The target is a RelE/ParE family toxin from a type II toxin-antitoxin system of Actinomycetes.

Target sequence: MAEKLGRGDEVRRPTGWVVRLIDRQAAKGWETLLTHAPGNLDRAWVAITADPRCRDSLARQHPLRLDLGHVDIDGVAMEQWQYEVTGGGRIWYAIDDARRTVWITQAGTAHPRQTDKRRR

Starting nanobody, numbered sequentially along its chain: QWQLVESGGGLVQAGGSLRLSCTASGFTLGDYIVGWYRQTAGNEREWVAFIMHGGNTNYADSVKGRFTISRDNAKNTVYLQMNSLKPEDTAVYYCATREPFSSEISSWGQGTPVTVSS

Folding the sequences together gives this model.
Amino acid sequence: MAEKLGRGDEVRRPTGWVVRLIDRQAAKGWETLLTHAPGNLDRAWVAITADPRCRDSLARQHPLRLDLGHVDIDGVAMEQWQYEVTGGGRIWYAIDDARRTVWITQAGTAHPRQTDKRRR
Amino acid sequence: QWQLVESGGGLVQAGGSLRLSCTASGFTLGDYIVGWYRQTAGNEREWVAFIMHGGNTNYADSVKGRFTISRDNAKNTVYLQMNSLKPEDTAVYYCATREPFSSEISSWGQGTPVTVSS
Repeated sequence: MAEKLGRGDEVRRPTGWVVRLIDRQAAKGWETLLTHAPGNLDRAWVAITADPRCRDSLARQHPLRLDLGHVDIDGVAMEQWQYEVTGGGRIWYAIDDARRTVWITQAGTAHPRQTDKRRR
Repeated sequence: QWQLVESGGGLVQAGGSLRLSCTASGFTLGDYIVGWYRQTAGNEREWVAFIMHGGNTNYADSVKGRFTISRDNAKNTVYLQMNSLKPEDTAVYYCATREPFSSEISSWGQGTPVTVSS
């Protein structure tokens, strides 16, 4: 429930979704992305808060598949999506329609070829 | 060497309970998304539950309310508590890992059989 605004309160985007971190690990991953790619992270935040279900670029923003397509948060199964921040930077987020909130469930960087182990 | 080892399967009567364990050796299980899958003869493996490395979970509709996945990072182990078992839960149960942000399973366990009798 929103309270009346007062001195020092954050003014949020009026028509957008609120972004929240699910836990400390998600927060650490967010901080990593903020350090490495702040401009790309800003674009991701703007895109997700404008429309967490945007399908204009499925390579960048798309729902996760079957078993990963939902995650329980506070006892509620929520749709889970991915946003590609950079070539290696990713955000997974759950969409909480009831609270108009996007929960960052995972954030961080992956190797550009994370499944390619041949060079070792 | 990277290994996942399931244990805790067995024969149980309908309505009973079992707790499965999935213990990793050679790597830190807490860095991965861990899922439980099950397979009956002649069928594809069916997803049962997963736990994110941050602890958030999800369950297949067929087990929701009866099964609970949990993690003990100190023991490098993920558990599946199975309550109110039904004959339809009879299967070989596998644990599997995914790297963060990967749609591919990176590692499977050997499986532990569960039989639920009427």

All structures and changes in binding described here come from computer predictions, not laboratory measurements.

The first mutant is F50Y/E99D. The binder's F50, in CDR2, rests against target residues D67, L68 and V71, while E99, in CDR3, has no regular partner. Predicted affinity decreases relative to the starting design. No reliable binding geometry emerges, and the effects of the two substitutions cannot be separated.

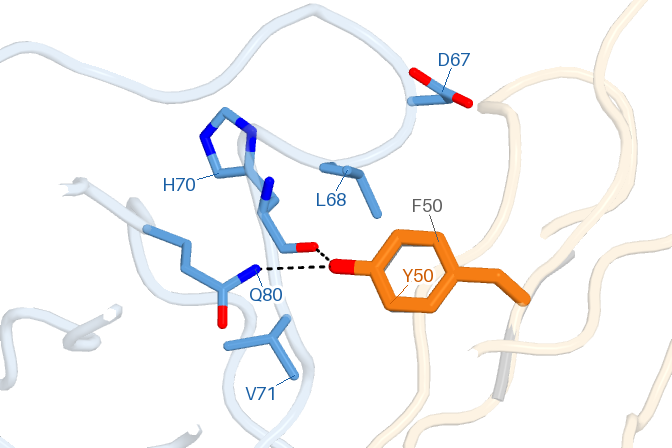
F50Y is shown near target D67, L68 and V71, with the old side chain in gray, the new one in orange and target residues in blue. Each close-up shows one of several predicted models, with close polar atoms joined by dashes; the text counts only contacts that most of the models share.

F101Y adds a hydroxyl to a CDR3 ring that lies against target R90, W92 and Q106 to G108. The modelled interface deteriorates. The tyrosine's placement is uncertain, but burying a hydroxyl without a partner could be costly.

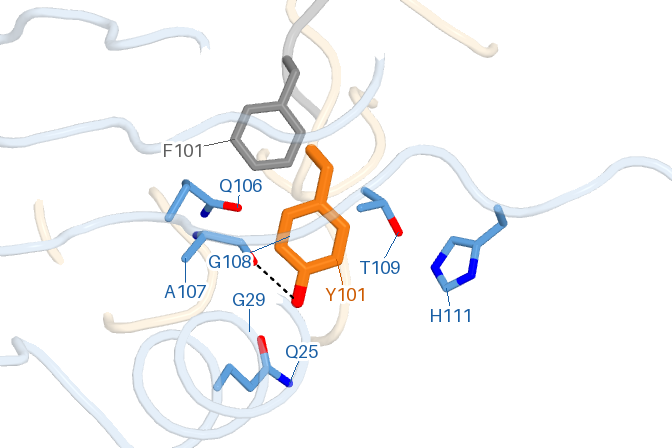
F101Y with target Q106, A107 and G108.

N58K replaces a CDR2 asparagine that hydrogen-bonds to the target's H70 backbone and touches H70 and V71. Predicted affinity decreases, and the complex has no well-defined arrangement. Lysine may be too long for this spot.

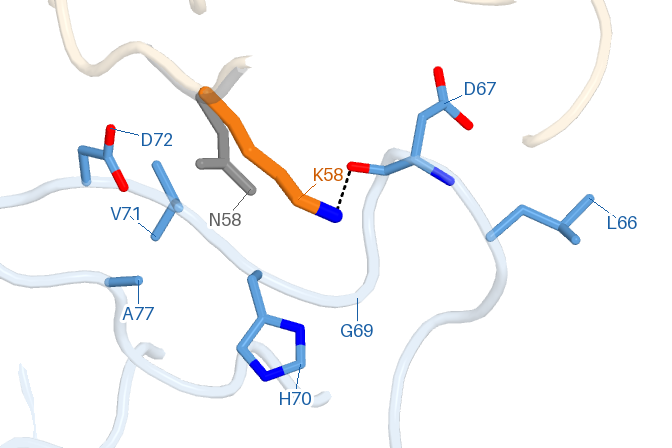
N58K beside target H70, V71 and D72.

In CDR2, H53L removes a histidine that hydrogen-bonds to target Q25 and Q106. Predicted affinity increases, making this the best design so far. Leucine leans on Q25 and binder P100 meets Q106, although binder Y37 loses its hydrogen bond to target D67 and F50 leaves V71. Nonpolar contact may serve better here than hydrogen bonds that must compete with water.

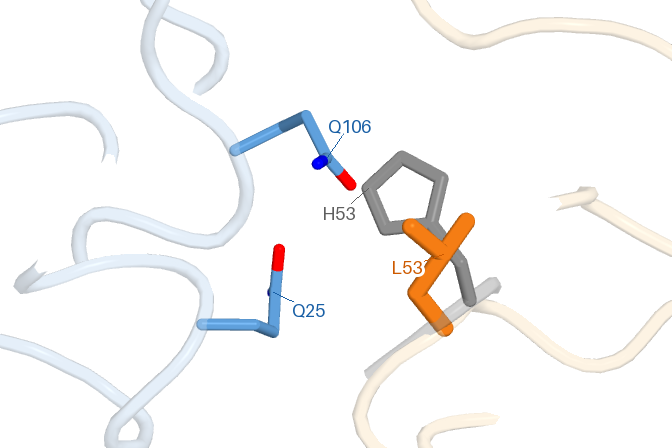
H53L with target Q25 and Q106.

With H53L carried forward, N58Q lengthens the amide side chain that bonds to the target's H70 backbone. The modelled interface deteriorates sharply, leaving no trustworthy contacts. Because glutamine keeps the same chemistry, its extra length is the likely problem.

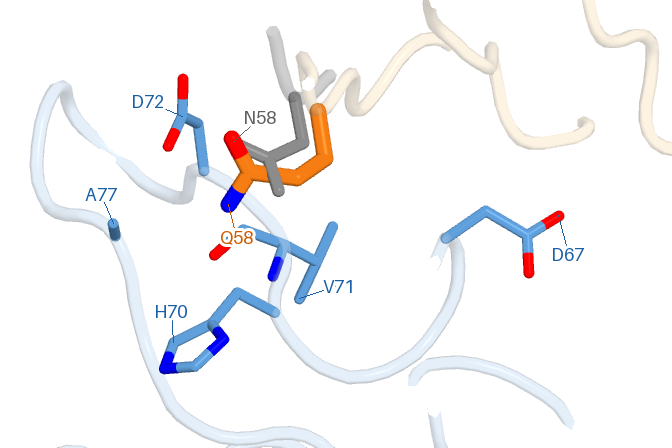
N58Q near target H70, V71 and D72.

G54Y/P100N alters a CDR2 glycine that grazes target D23 and Q25, and the CDR3 proline against Q106. There is a large decrease in predicted affinity, and the binder cannot be placed reliably. Glycine and proline both influence loop shape, so either replacement might distort the binding surface.

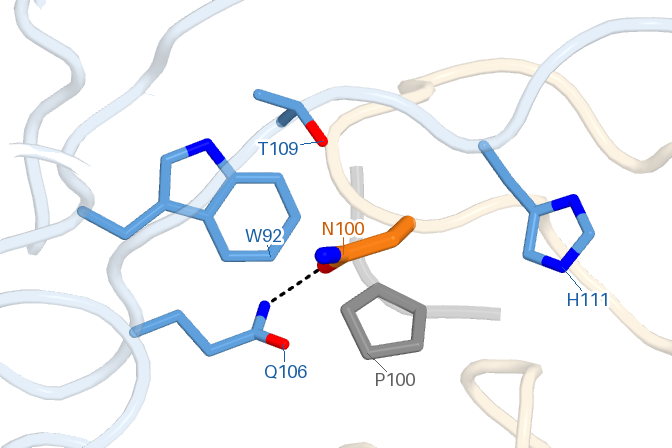
P100N with target W92, Q106 and T109.

N58G removes the side chain that touches target H70 and bonds to its backbone. The modelled interface improves, and H53L/N58G becomes the best design so far. Glycine only brushes H70, but binder F50 now reaches H70 and V71, and Y37 regains its bond to D67. Together with the lysine and glutamine results, this suggests that room for the neighbours to settle matters more than the asparagine's hydrogen bond.

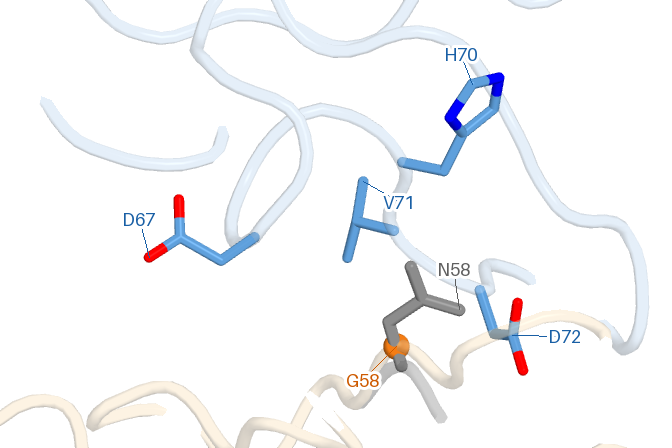
N58G beside target D67, H70 and V71.

T57M changes a CDR2 residue whose backbone pairs with that of target D72. Predicted affinity is essentially unchanged, and threonine stays. Methionine makes the same hydrogen bond, which probably explains the tolerance, since neither side chain takes part in it.

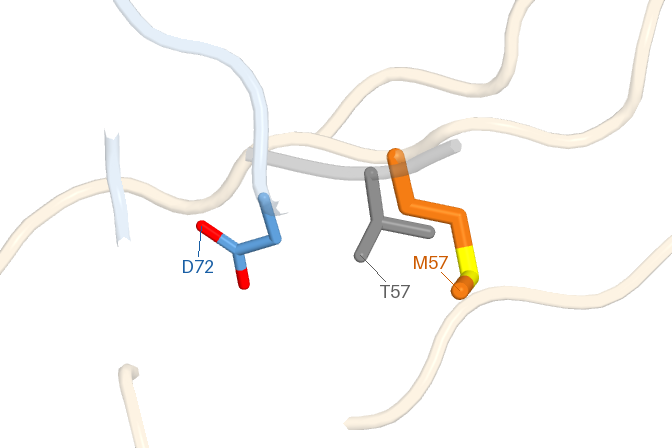
T57M next to target D72.

F101W enlarges the binder ring that now spans target R90, W92 and Q106 to A110. Predicted affinity decreases. Tryptophan keeps Q106 to G108 and hydrogen-bonds to the T109 backbone, but gives up packing with R90, W92 and A110. The added bond apparently does not repay the poorer fit.

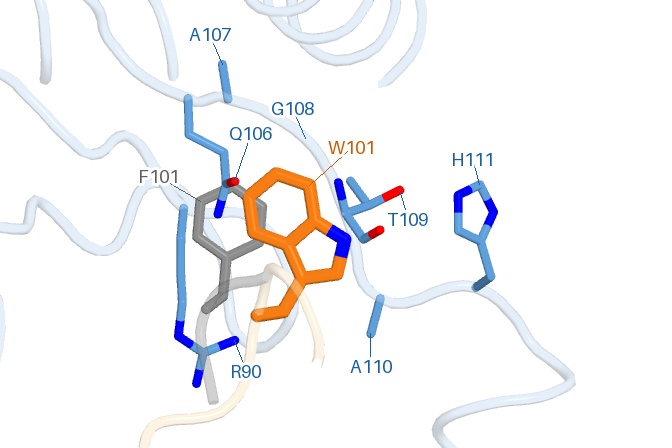
F101W with target R90, Q106 and T109.

P100F puts a ring where the binder's proline lightly touches target Q106 and A110. The modelled interface deteriorates. F100 occupies the patch formed by R90, W92 and Q106 to G108, while binder F101 loses W92, Q106 and A107. The adjacent rings seem to compete for one site.

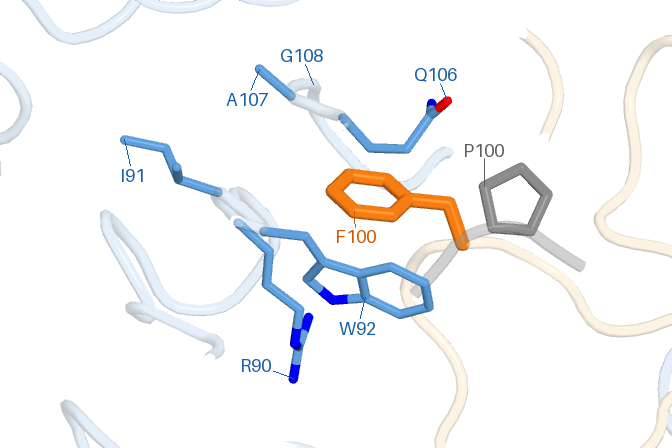
P100F against target R90, W92 and Q106.

I33H/N56R replaces a CDR1 isoleucine resting on target W92 and a CDR2 asparagine that touches V71 and bonds to the D72 backbone. Predicted affinity decreases steeply, with no dependable structure to inspect. Added polarity beside W92 or loss of the asparagine's bond could be responsible.

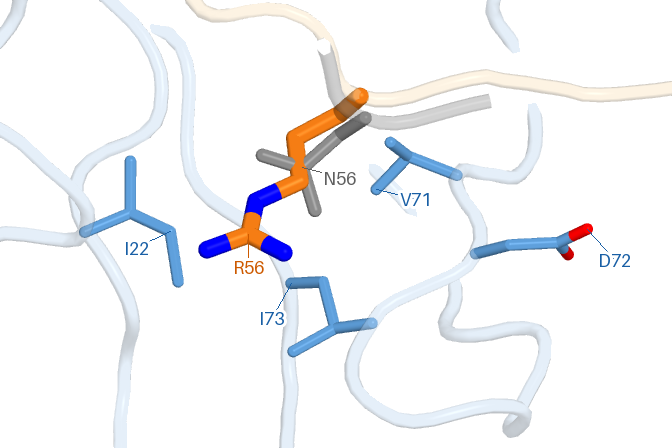
N56R near target V71, D72 and I73.

M52Y/G54S changes two CDR2 residues: M52 fits against target W92, T105 and Q106, and G54 skims D23. The modelled interface deteriorates badly. The new contacts are unresolved, and this pair alone cannot show which substitution does the harm.

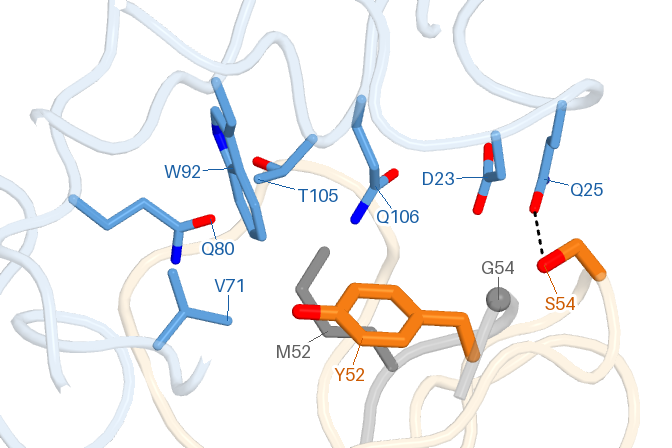
M52Y/G54S with target D23, W92, T105 and Q106.

F101G strips away the ring covering target R90, W92 and Q106 to A110. The result is a decrease in predicted affinity. Glycine makes only glancing contact with Q82, R90 and W92, so lost packing is the likely cause.

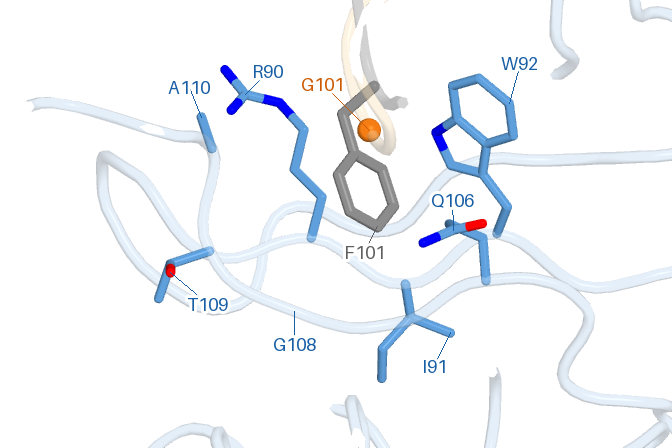
F101G near target R90, W92 and Q106.

M52Y alone replaces the methionine against target W92, T105 and Q106. Predicted affinity decreases greatly, showing that this substitution is damaging even without G54S. No convincing arrangement is found, but a rigid ring plausibly cannot follow a surface that flexible methionine fits.

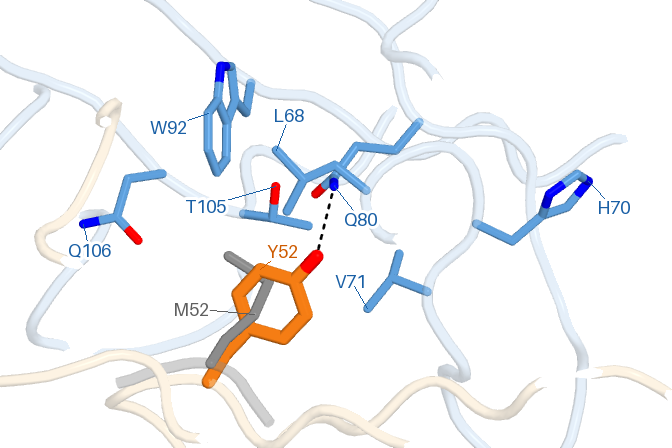
M52Y beside target W92, T105 and Q106.

G58S/F101V changes the glycine close to target H70 and the ring lying across R90, W92 and Q106 to A110. The modelled interface deteriorates. Serine bonds to the H70 backbone while binder F50 loses H70, and valine keeps the ring's partners except T109. Renewed crowding at 58, thinner packing at 101 or both may account for the result.

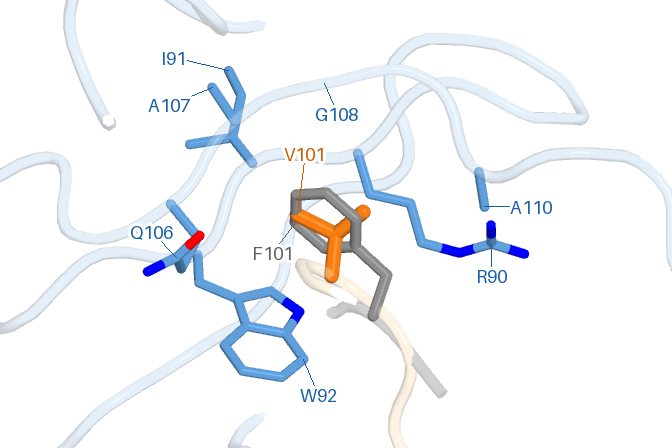
F101V with target R90, W92 and A110.

F50I exchanges the ring that contacts target D67, L68, H70 and V71 for a branched aliphatic side chain. A large decrease in predicted affinity follows. Isoleucine reaches only D67 and L68, and binder M52 loses T105 and Q106. The broad ring probably both covers this patch and helps position the rest of CDR2.

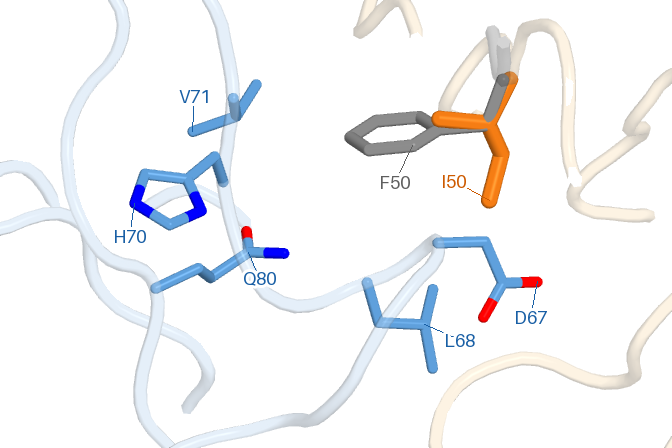
F50I against target D67, L68, H70 and V71.

In CDR3, R98Y/E99Y replaces an arginine that forms a salt bridge with target D67 and touches L68, along with a glutamate that scarcely meets R113. The modelled interface improves, and both substitutions join the best design so far. Y98 hydrogen-bonds to D67 and retains L68, Y99 has no consistent partner, and the binder's framework W2 gains contact with target R118. Tyrosine may suit the adjacent acidic and nonpolar residues by offering both a hydroxyl and a ring, but the gain cannot be assigned to either substitution alone.

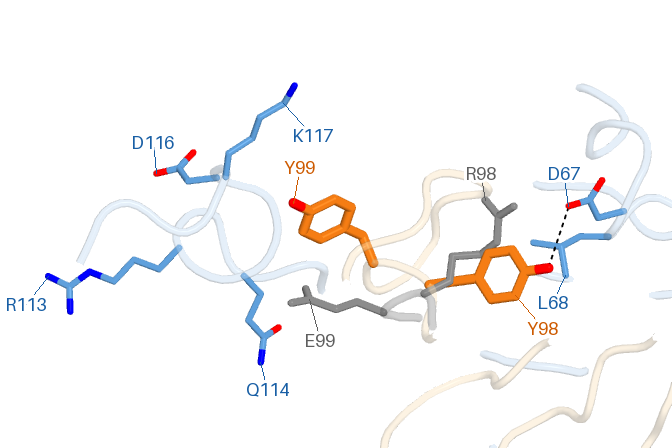
R98Y/E99Y near target D67, L68 and R113.

On that background, I33V shortens the side chain resting on target W92. Predicted affinity stays about level, and isoleucine is retained. Valine only grazes L68, W92 and Q106, suggesting that close packing here is not essential.

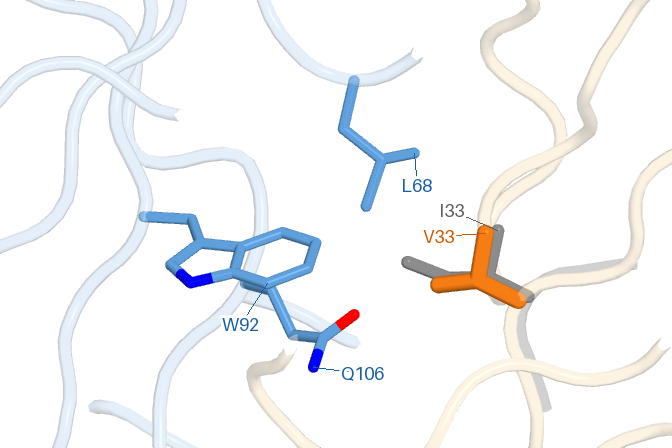
I33V with target L68, W92 and Q106.

The best design overall is H53L/N58G/R98Y/E99Y. Its predicted affinity is far higher than that of the starting design, although confidence in its modelled interface is moderate.

Final sequence: QWQLVESGGGLVQAGGSLRLSCTASGFTLGDYIVGWYRQTAGNEREWVAFIMLGGNTGYADSVKGRFTISRDNAKNTVYLQMNSLKPEDTAVYYCATYYPFSSEISSWGQGTPVTVSS

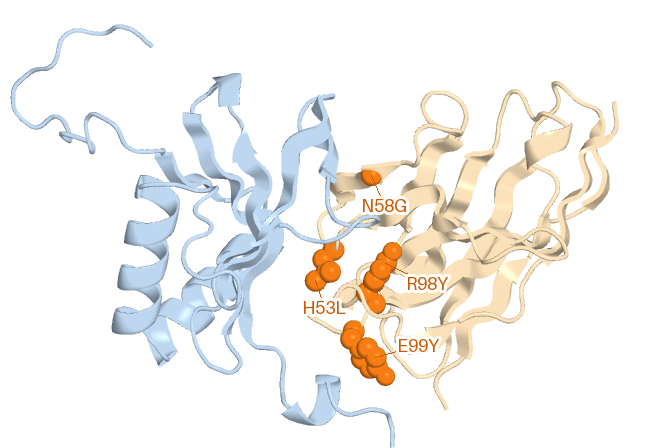
The final complex, with the target in pale blue, the binder in pale orange and side chains that differ from the start as orange spheres.

Against this target, the predictions favor a binder built around three nonpolar side chains: F50 on target D67, L68, H70 and V71; flexible M52 on W92, T105 and Q106; and F101 across R90, W92 and Q106 to A110. Around them, they favor leucine at binder position 53 against target Q25, glycine at 58, and the tyrosine pair at 98 and 99. Hydrogen bonds complete the modelled interface, from binder Y37 and Y98 to target D67, where binder W47 also packs, and from binder N56 and T57 to the target's D72 backbone. The binder tolerates methionine at 57 and valine at 33.

The predictions argue against longer side chains at binder position 58, tyrosine at 52, losing the ring at 50, enlarging or removing the ring at 101, and adding a competing ring at 100. They also suggest that an extra hydrogen bond is a poor trade when it costs the packing of either phenylalanine.